At the heart of this site is a methionine on a target helix, lying under the binder's hydrophobic side chains and flanked by arginine and lysine. The target is a sensor of an ECF-type sigma factor from Capnocytophaga, possibly just one domain of it, and the binder is a 78-residue helical miniprotein. All structures and binding effects here come from computation, and none is an experimental finding.

Target: MKLIYTFLLFNLFTFSVFAQKEDSYERIKTLKIGYITEEVSLTAEEAKKFWPIYEKYNKILHDLHTEAKTCRRHGFSKKENLTEKEALEILKKDTELGDKISKISKDKDKELLKVISAQKLVLLKNAERDFHRKLMTQYKNSK

Starting binder: SIAKELIEAVKEANDEELEILTHFVIEVAEEVAAEDPDFIQPGIDLMQEVLDYQEENGVGSEELKDDLRDAIEELRAQ

Predicted starting complex, target first:
């Protein structure tokens, strides 16, 4: 009886929490997708091919940028007791991550250019920057 | 607004979503501040609001909070 009651409450709780958390993240993603679609003027045909490529490369780049920030936080911010050998390894890893980010960024652009024009790719880069600026402007004005 | 939706998303996030959203906050704050110094303080304020939320509610890893602290300190040095 007690275990069955706890199981039922757990299921009701997890359903509510699960729905909220997915909706929260998806709301931001949906706003960004809508903004980019409009600013780049993606046709329905372009969008079908564009979004899988865009999302694939952005996940890879996100993970690499996170790794690079972690490397810098542990290495560059932590000055005390750093040996020359440890410094060289940190600098080497930072360079390797930077090279990898550059290569993946080039591959992303190359694959996107198979689906959209170079003019639309420039619009995409502007739209990404403008979305971030719009967000920060709204935050600033809400204070 | 996008800003309101972001803050609400942070407050409703599970651990995985919180990590994604917090790194997004850092990216946006740093990028906009790099382009326009008038956004240095708003960038700091946004990151501090997210850090305060995590500390007050006992959420987010210590590594994630350190990422926020480092980014805030970096912007203050500009």
């Amino acid at each position: 009886m007690k275990l069955i009651y706890t199981f039922l409450l757990f299921n009701l709780f997890t359903f509510s929490v699960f729905a909220q958390k997915e909706d929260s993240y998806e709301r931001i993603k949906t706003l960004k997708i809508g903004y980019i679609t409009e600013e780049v003027s993606l046709t329905a045909e372009e969008a079908k091919k564009f979004w899988p490529i865009y999302e694939k490369y952005n996940k890879i780049l996100h993970d690499l940028h996170t790794e690079a920030k972690t490397c810098r936080r542990h290495g560059f911010s932590k000055k005390e007791n750093l040996t020359e050998k440890e410094a060289l390894e940190i600098l080497k890893k930072d360079t390797e991550l930077g090279d990898k980010i550059s290569k993946i960024s080039k591959d992303k652009d190359k694959e996107l250019l198979k689906v959209i024009s170079a003019q639309k790719l420039v619009l995409l880069k502007n739209a990404e920057r403008d979305f971030h600026r719009k967000l920060m402007t709204q935050y600033k004005n809400s204070k | 607004s996008i800003a309101k939706e972001l803050i609400e998303a942070v407050k409703e996030a599970n651990d995985e979503e919180l990590e994604i959203l917090t790194h997004f906050v850092i990216e946006v704050a740093e990028e906009v501040a790099a382009e326009d110094p008038d956004f240095i303080q708003p960038g700091i304020d946004l990151m501090q609001e997210v850090l305060d939320y995590q500390e007050e509610n006992g959420v987010g890893s210590e590594e994630l909070k350190d990422d926020l602290r480092d980014a805030i300190e970096e912007l203050r040095a500009q």

Each variant is built on the reference, the best design so far, and compared with it. Replacements are always in the binder.

## Variant 1: E5Q+F39E

Binder Glu5 forms a salt bridge with target Arg27 and touches Leu31, while Phe39 lies against target Arg133, Met136, Thr137 and Lys140. Replacing both is predicted to be harmless. Gln5 keeps only Leu31, and Glu39 trades the ring's packing for a salt bridge to Lys140. Binder Glu35 also pairs with target Arg133, so new charge pairs may offset the losses.

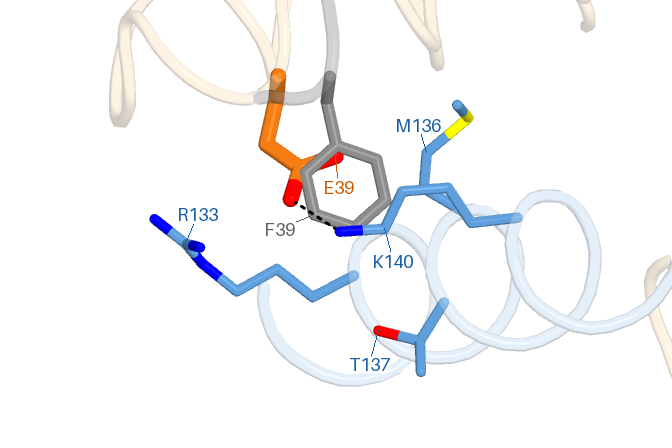
F39E beside target Arg133, Met136, Thr137 and Lys140, with the old side chain gray, the new one orange and target residues blue. These views use one predicted model apiece and draw its polar contacts as dashes; the description keeps to bonds found in a majority of the models.

## Variant 2: F39A+E49Y

This variant removes the same ring, along with Glu49, which hydrogen-bonds to target Tyr139. Predicted affinity holds steady. Ala39 has no lasting contact and Tyr49 only grazes Tyr139, though the Glu35 bridge appears again. Neither original side chain seems essential.

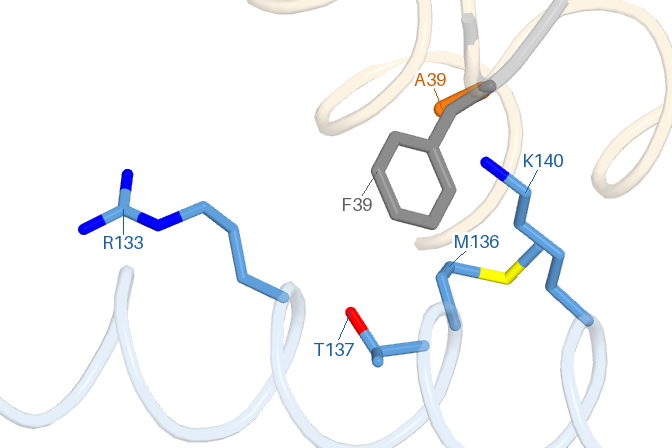
F39A with target Arg133, Met136, Thr137 and Lys140.

## Variant 3: A3V+F39L

Ala3 sits against target Gln138 and Tyr139, with a backbone hydrogen bond to Gln138, and Phe39 covers the patch around Met136. The modelled interaction is essentially unchanged. Val3 additionally reaches target Leu135, while Leu39 retains just Arg133 and Met136. A small hydrophobic gain may balance a small loss.

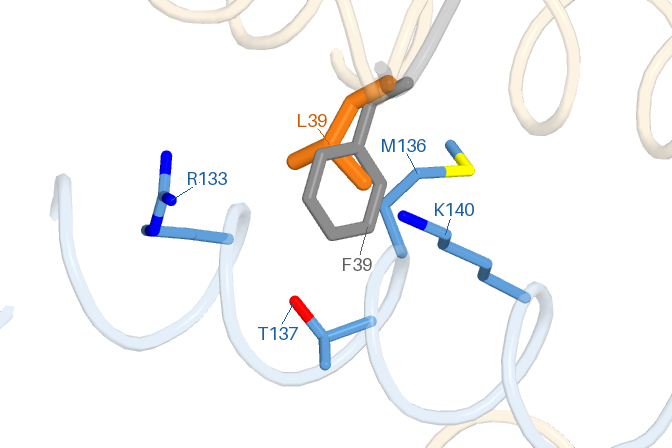
F39L near target Arg133, Met136, Thr137 and Lys140.

## Variant 4: F24Y+P42A

Phe24, on the binder's second helix, contacts target Ile28, His132 and Leu135, and Pro42 rests on target Lys140. The variant performs on a par with the reference in silico. Tyr24 gains a hydrogen bond to His132 but leaves Leu135, apparently an even trade, and Ala42 still meets Lys140. The starting design remains the reference.

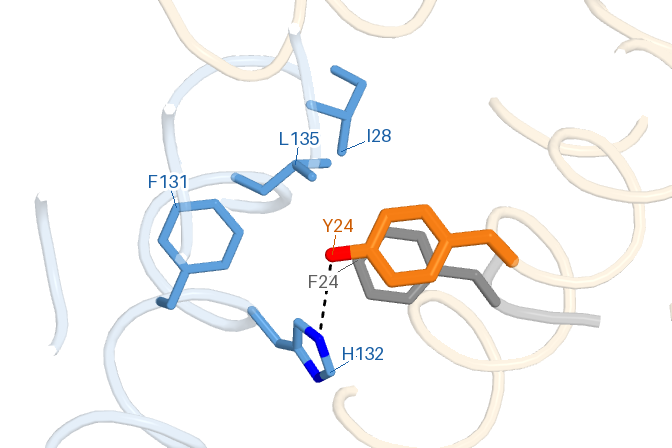
F24Y among target Ile28, Phe131, His132 and Leu135.

## Variant 5: E31K+E63D

Binder Glu31 hydrogen-bonds to target His132, and Glu63, on the fourth helix, only brushes target Arg73. Together the replacements are predicted to boost binding, and this becomes the reference. Both new side chains hardly touch those partners, although binder His23 now meets target His62. The contacts don't really explain the gain, and neither replacement can be credited alone.

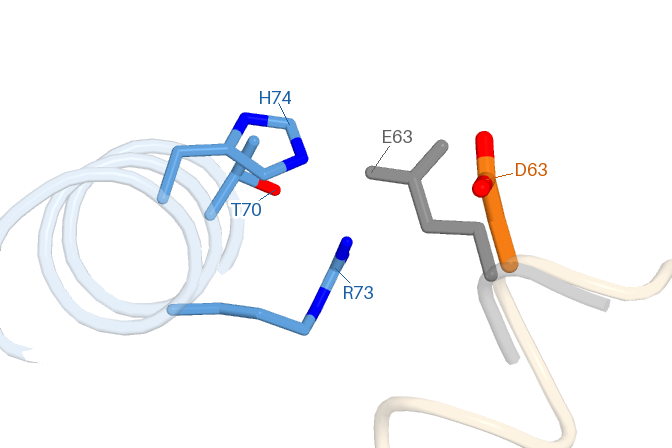
E63D near target Thr70, Arg73 and His74.

## Variant 6: V32A+D63S

Val32 nestles among target His132, Arg133 and Met136, whereas Asp63 has only a glancing contact with target Arg73. Predicted affinity decreases. Ala32 holds Met136 alone, Ser63 makes no steady contact, and binder Asp36 loses its salt bridge to Arg133. Thinner central packing is a plausible cause, as is removing an acid near an arginine.

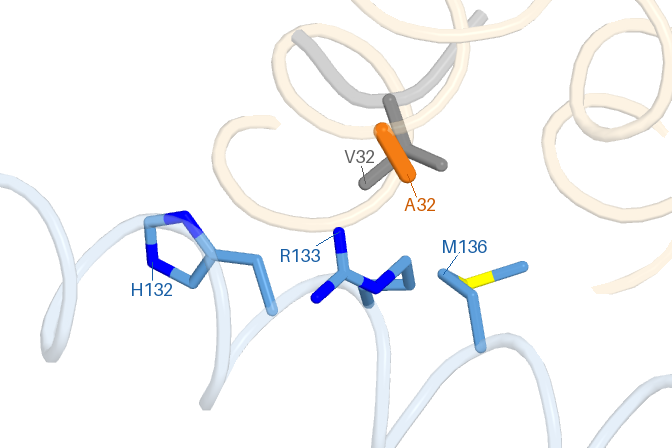
V32A with target His132, Arg133 and Met136.

## Variant 7: S1Y+F39W

Ser1 touches target Gln138, and Phe39 spans target Arg133, Met136, Thr137 and Lys140. With larger aromatics at both, the modelled interaction gets weaker. Tyr1 makes a backbone hydrogen bond to Gln138 and Trp39 meets the same four residues, but binder Asp36 loses Arg133 and Ile7 leaves target Tyr139. Since smaller residues were tolerated at 39, the indole may be crowding its neighbours, though Tyr1 could share the blame.

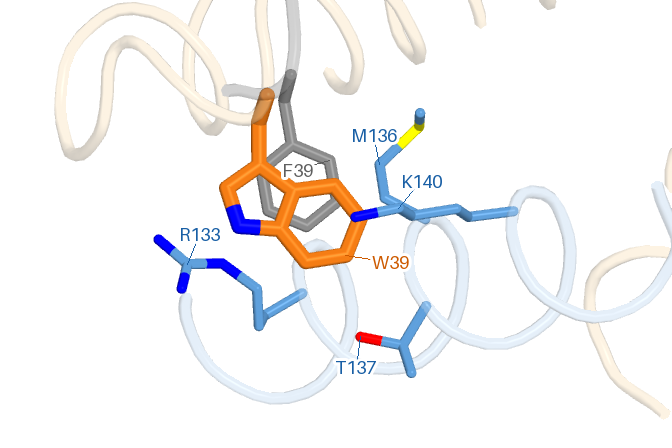
F39W against target Arg133, Met136, Thr137 and Lys140.

## Variant 8: E5R+L46M

Glu5 pairs with target Arg27, and Leu46, on the third helix, lies against target Met136 and Tyr139. This combination is predicted to be harmless. Arg5 gives up the salt bridge but still touches target Leu31, while Met46 extends to Leu135. Having now been lost twice without a net cost, that bridge looks dispensable.

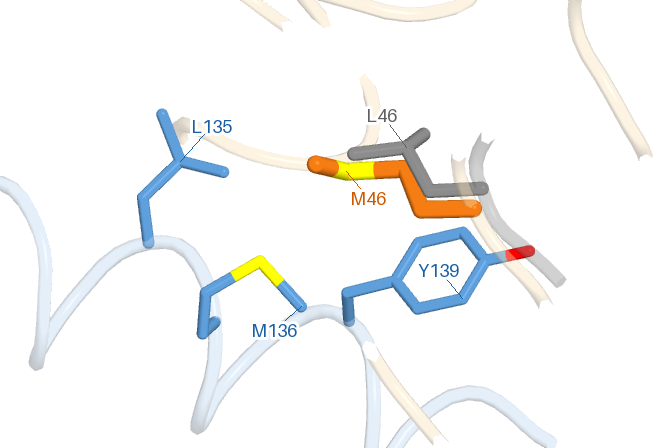
L46M beside target Leu135, Met136 and Tyr139.

## Variant 9: A9Y+E49M

Ala9 sits on target Ser24 and shares a backbone hydrogen bond with it, while Glu49 bonds to target Tyr139 and pairs with Lys143. Predicted affinity stays about level. Tyr9 moves over to target Arg27 and Leu31, binder Glu5 loses both, and Met49 scarcely reaches Tyr139. Fresh packing of binder Ile2 and Leu6 on Leu31 may compensate.

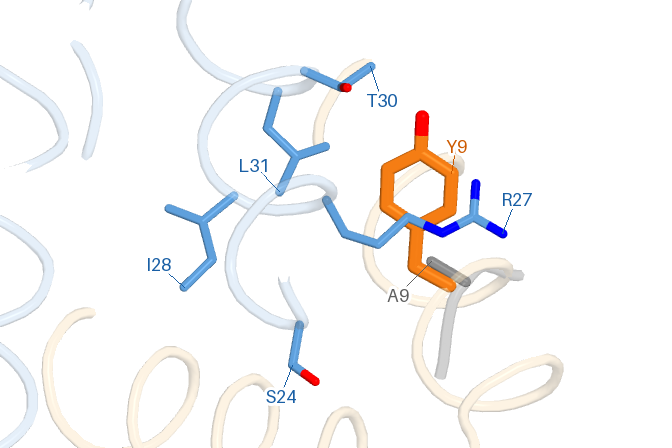
A9Y with target Ser24, Arg27, Ile28, Thr30 and Leu31.

## Variant 10: L6F+F24M

Leu6 and Phe24 both contact target Ile28 and Leu135. In silico, the variant matches the reference. Phe6 keeps both partners, Met24 turns to target Tyr25, and binder Ala9 and Leu21 close in on Ile28. Neighbours seem able to cover for the missing ring at 24.

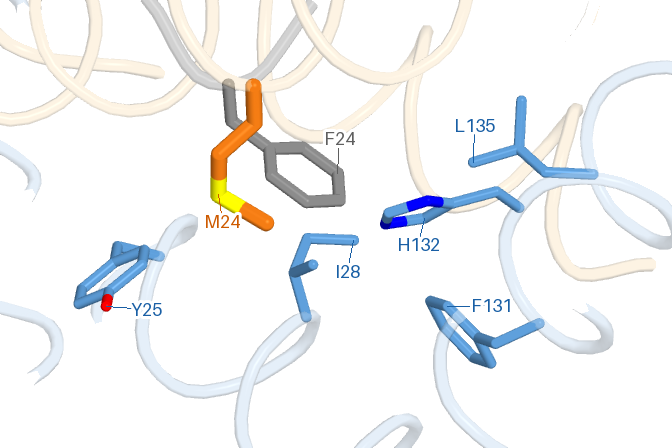
F24M amid target Tyr25, Ile28, Phe131, His132 and Leu135.

## Variant 11: A9Y+F39W

Two earlier replacements are combined, displacing Ala9 from target Ser24 and Phe39 from the patch around target Met136. The pair is predicted to diminish binding sharply. Tyr9 again lies on target Arg27 and Leu31, and Trp39 keeps the old partners. The binder's first helix sheds contacts with target Arg27, Ile28 and Lys134. A9Y was tolerated alongside E49M, so suspicion falls on Trp39, or on added bulk at two separate places.

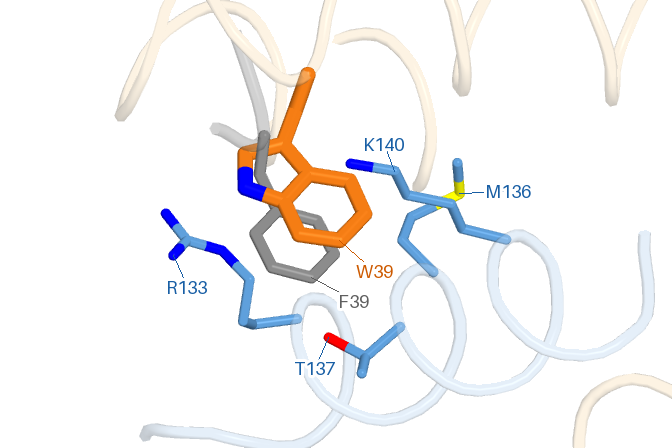
F39W alongside target Arg133, Met136, Thr137 and Lys140.

## Variant 12: F24L+D66G

Phe24 rests on target Ile28 and Leu135, and Asp66 leans on target Arg73. The variant outperforms the reference in silico and takes its place. Leu24 and Gly66 make only marginal contact, but binder Ala9 and Leu21 now reach Ile28, and Val28 reaches Leu135. A smaller residue at 24 may let the helices settle closer. However, Met24 came with similar Ile28 contacts and no predicted gain, so Gly66 may matter too.

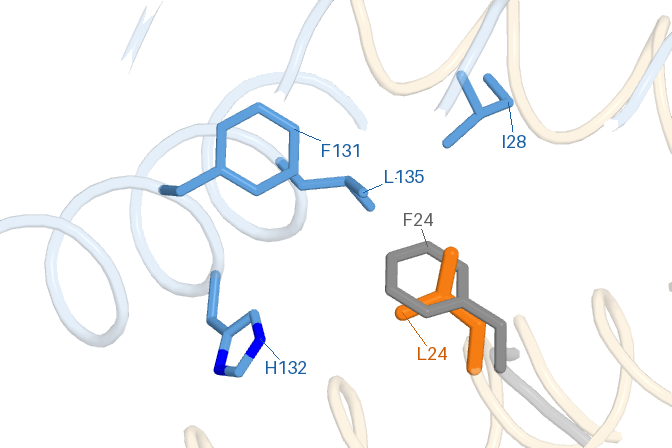
F24L near target Ile28, Phe131, His132 and Leu135.

## Variant 13: I20V+D63L

Ile20 contacts target Tyr25. In the present reference, Asp63 is well engaged, with a salt bridge and backbone hydrogen bond to target Arg73 and a hydrogen bond to His74. The replacements are predicted to be harmful. Val20 still touches Tyr25, but Leu63 has no stable partner, and binder Leu21 slips off target Ile28. Losing the carboxylate is the likelier cause, although shortening residue 20 may contribute.

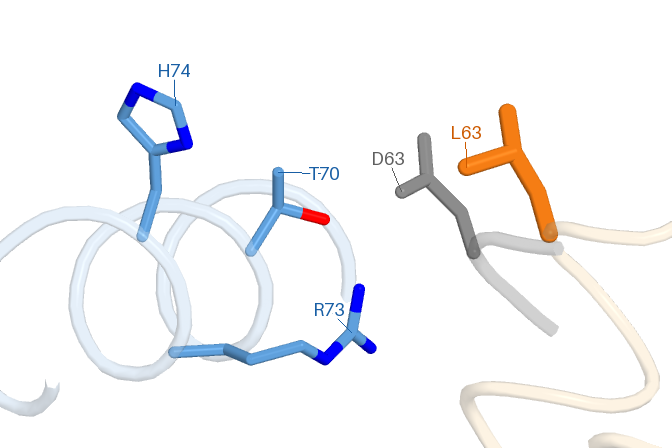
D63L beside target Thr70, Arg73 and His74.

## Variant 14: S1N+I20F

Ser1 lies against target Gln138, and Ile20 against target Tyr25. Here the modelled interaction gets weaker. Asn1 keeps Gln138 and Phe20 adds target His62, yet binder Ala9 and Leu21 both lose target Ile28. The ring may prop the helices apart, though the effect of Asn1 cannot be separated out.

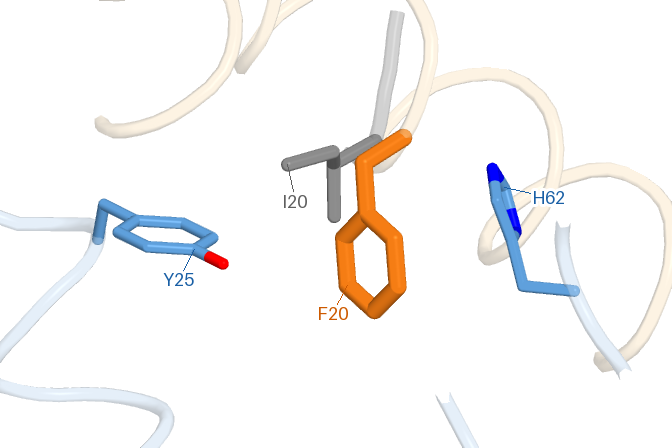
I20F with target Tyr25 and His62.

## Variant 15: K31Q+L46W

Binder Lys31 just skims target His132, while Leu46 covers target Met136 and Tyr139. Predicted affinity barely moves. Gln31 hydrogen-bonds to His132 and touches target Arg129, and Trp46 adds Leu135. Position 46 appears to have room for bulk, but the extra contacts bring no computed benefit, so neither replacement is kept.

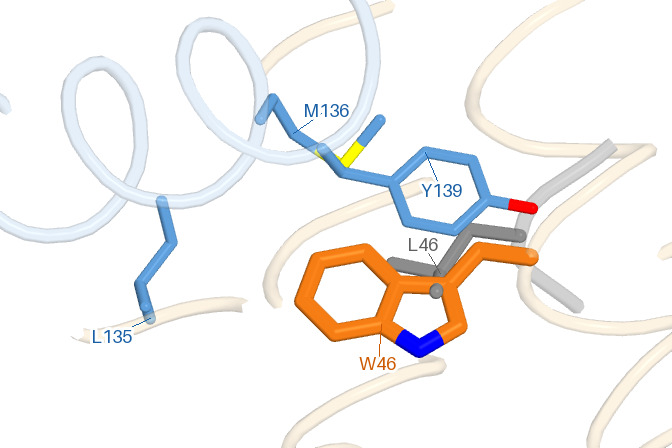
L46W against target Leu135, Met136 and Tyr139.

## Variant 16: L6F+A9Q

Leu6 contacts target Ile28 and Leu135, and Ala9 fits against target Ser24 and Ile28. This variant underperforms in silico. Phe6 keeps its partners, while Gln9 adds target Arg27 and exchanges the Ser24 hydrogen bond for one to the Ile28 backbone. Binder Leu21 loses Ile28 and Val28 loses Leu135. Each position tolerated a larger residue in an earlier background, so enlarging both may overfill this now closer-packed region.

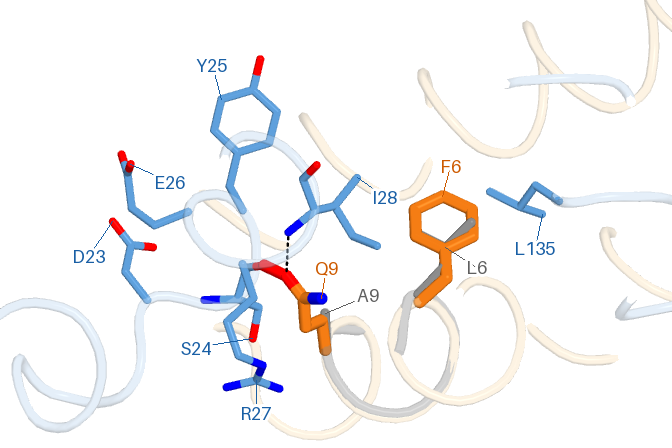
A9Q and L6F with target Asp23, Ser24, Tyr25, Glu26, Arg27, Ile28 and Leu135.

## The resulting design

The best design is variant 12, which carries F24L+E31K+E63D+D66G. It far outperforms the starting binder in silico, and its interface is predicted with confidence.

Final binder: SIAKELIEAVKEANDEELEILTHLVIEVAEKVAAEDPDFIQPGIDLMQEVLDYQEENGVGSEDLKGDLRDAIEELRAQ

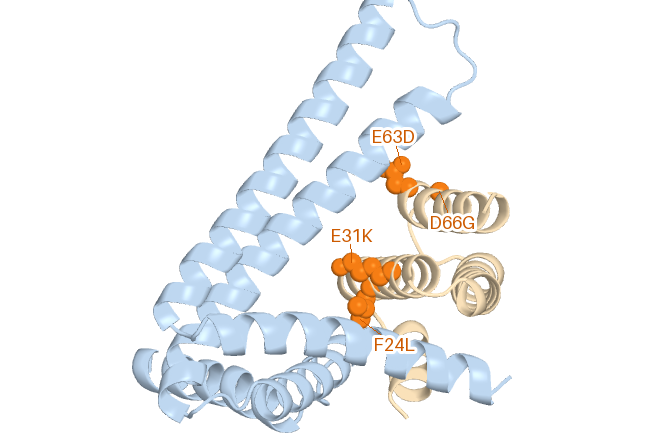
The whole final complex, with the target pale blue, the binder pale orange and the side chains that differ from the start as orange spheres.

## What this target wants

The predictions favor a snug hydrophobic core over target Tyr25, Ile28, Leu135, Met136 and Tyr139, supplied by binder Leu6, Ile20, Leu21, Val28, Val32 and Leu46, with small Ala9 beside it. Leucine at 24 goes with closer packing by these neighbours, and the binder's N-terminus rests on target Gln138.

Around that core, the models favor acids facing basic residues: binder Asp63, Asp67 and Asp70 at target Arg73, Asp36 at Arg133, Glu35 at Arg129 and Glu30 at Lys69. Both variants that removed Asp63 have lower predicted affinity. Binder positions 5, 46 and 49 are more forgiving, and 39 accepts residues smaller than phenylalanine.

The predictions argue against tryptophan at 39, enlarging 6 and 9 together, trimming Val32, and the replacements tried at Ser1 and Ile20. Every replacement came paired with another, so these preferences are inferences. Across the series, added bulk and extra contacts are a poor guide to predicted affinity, and the models favor side chains that leave the surrounding packing intact.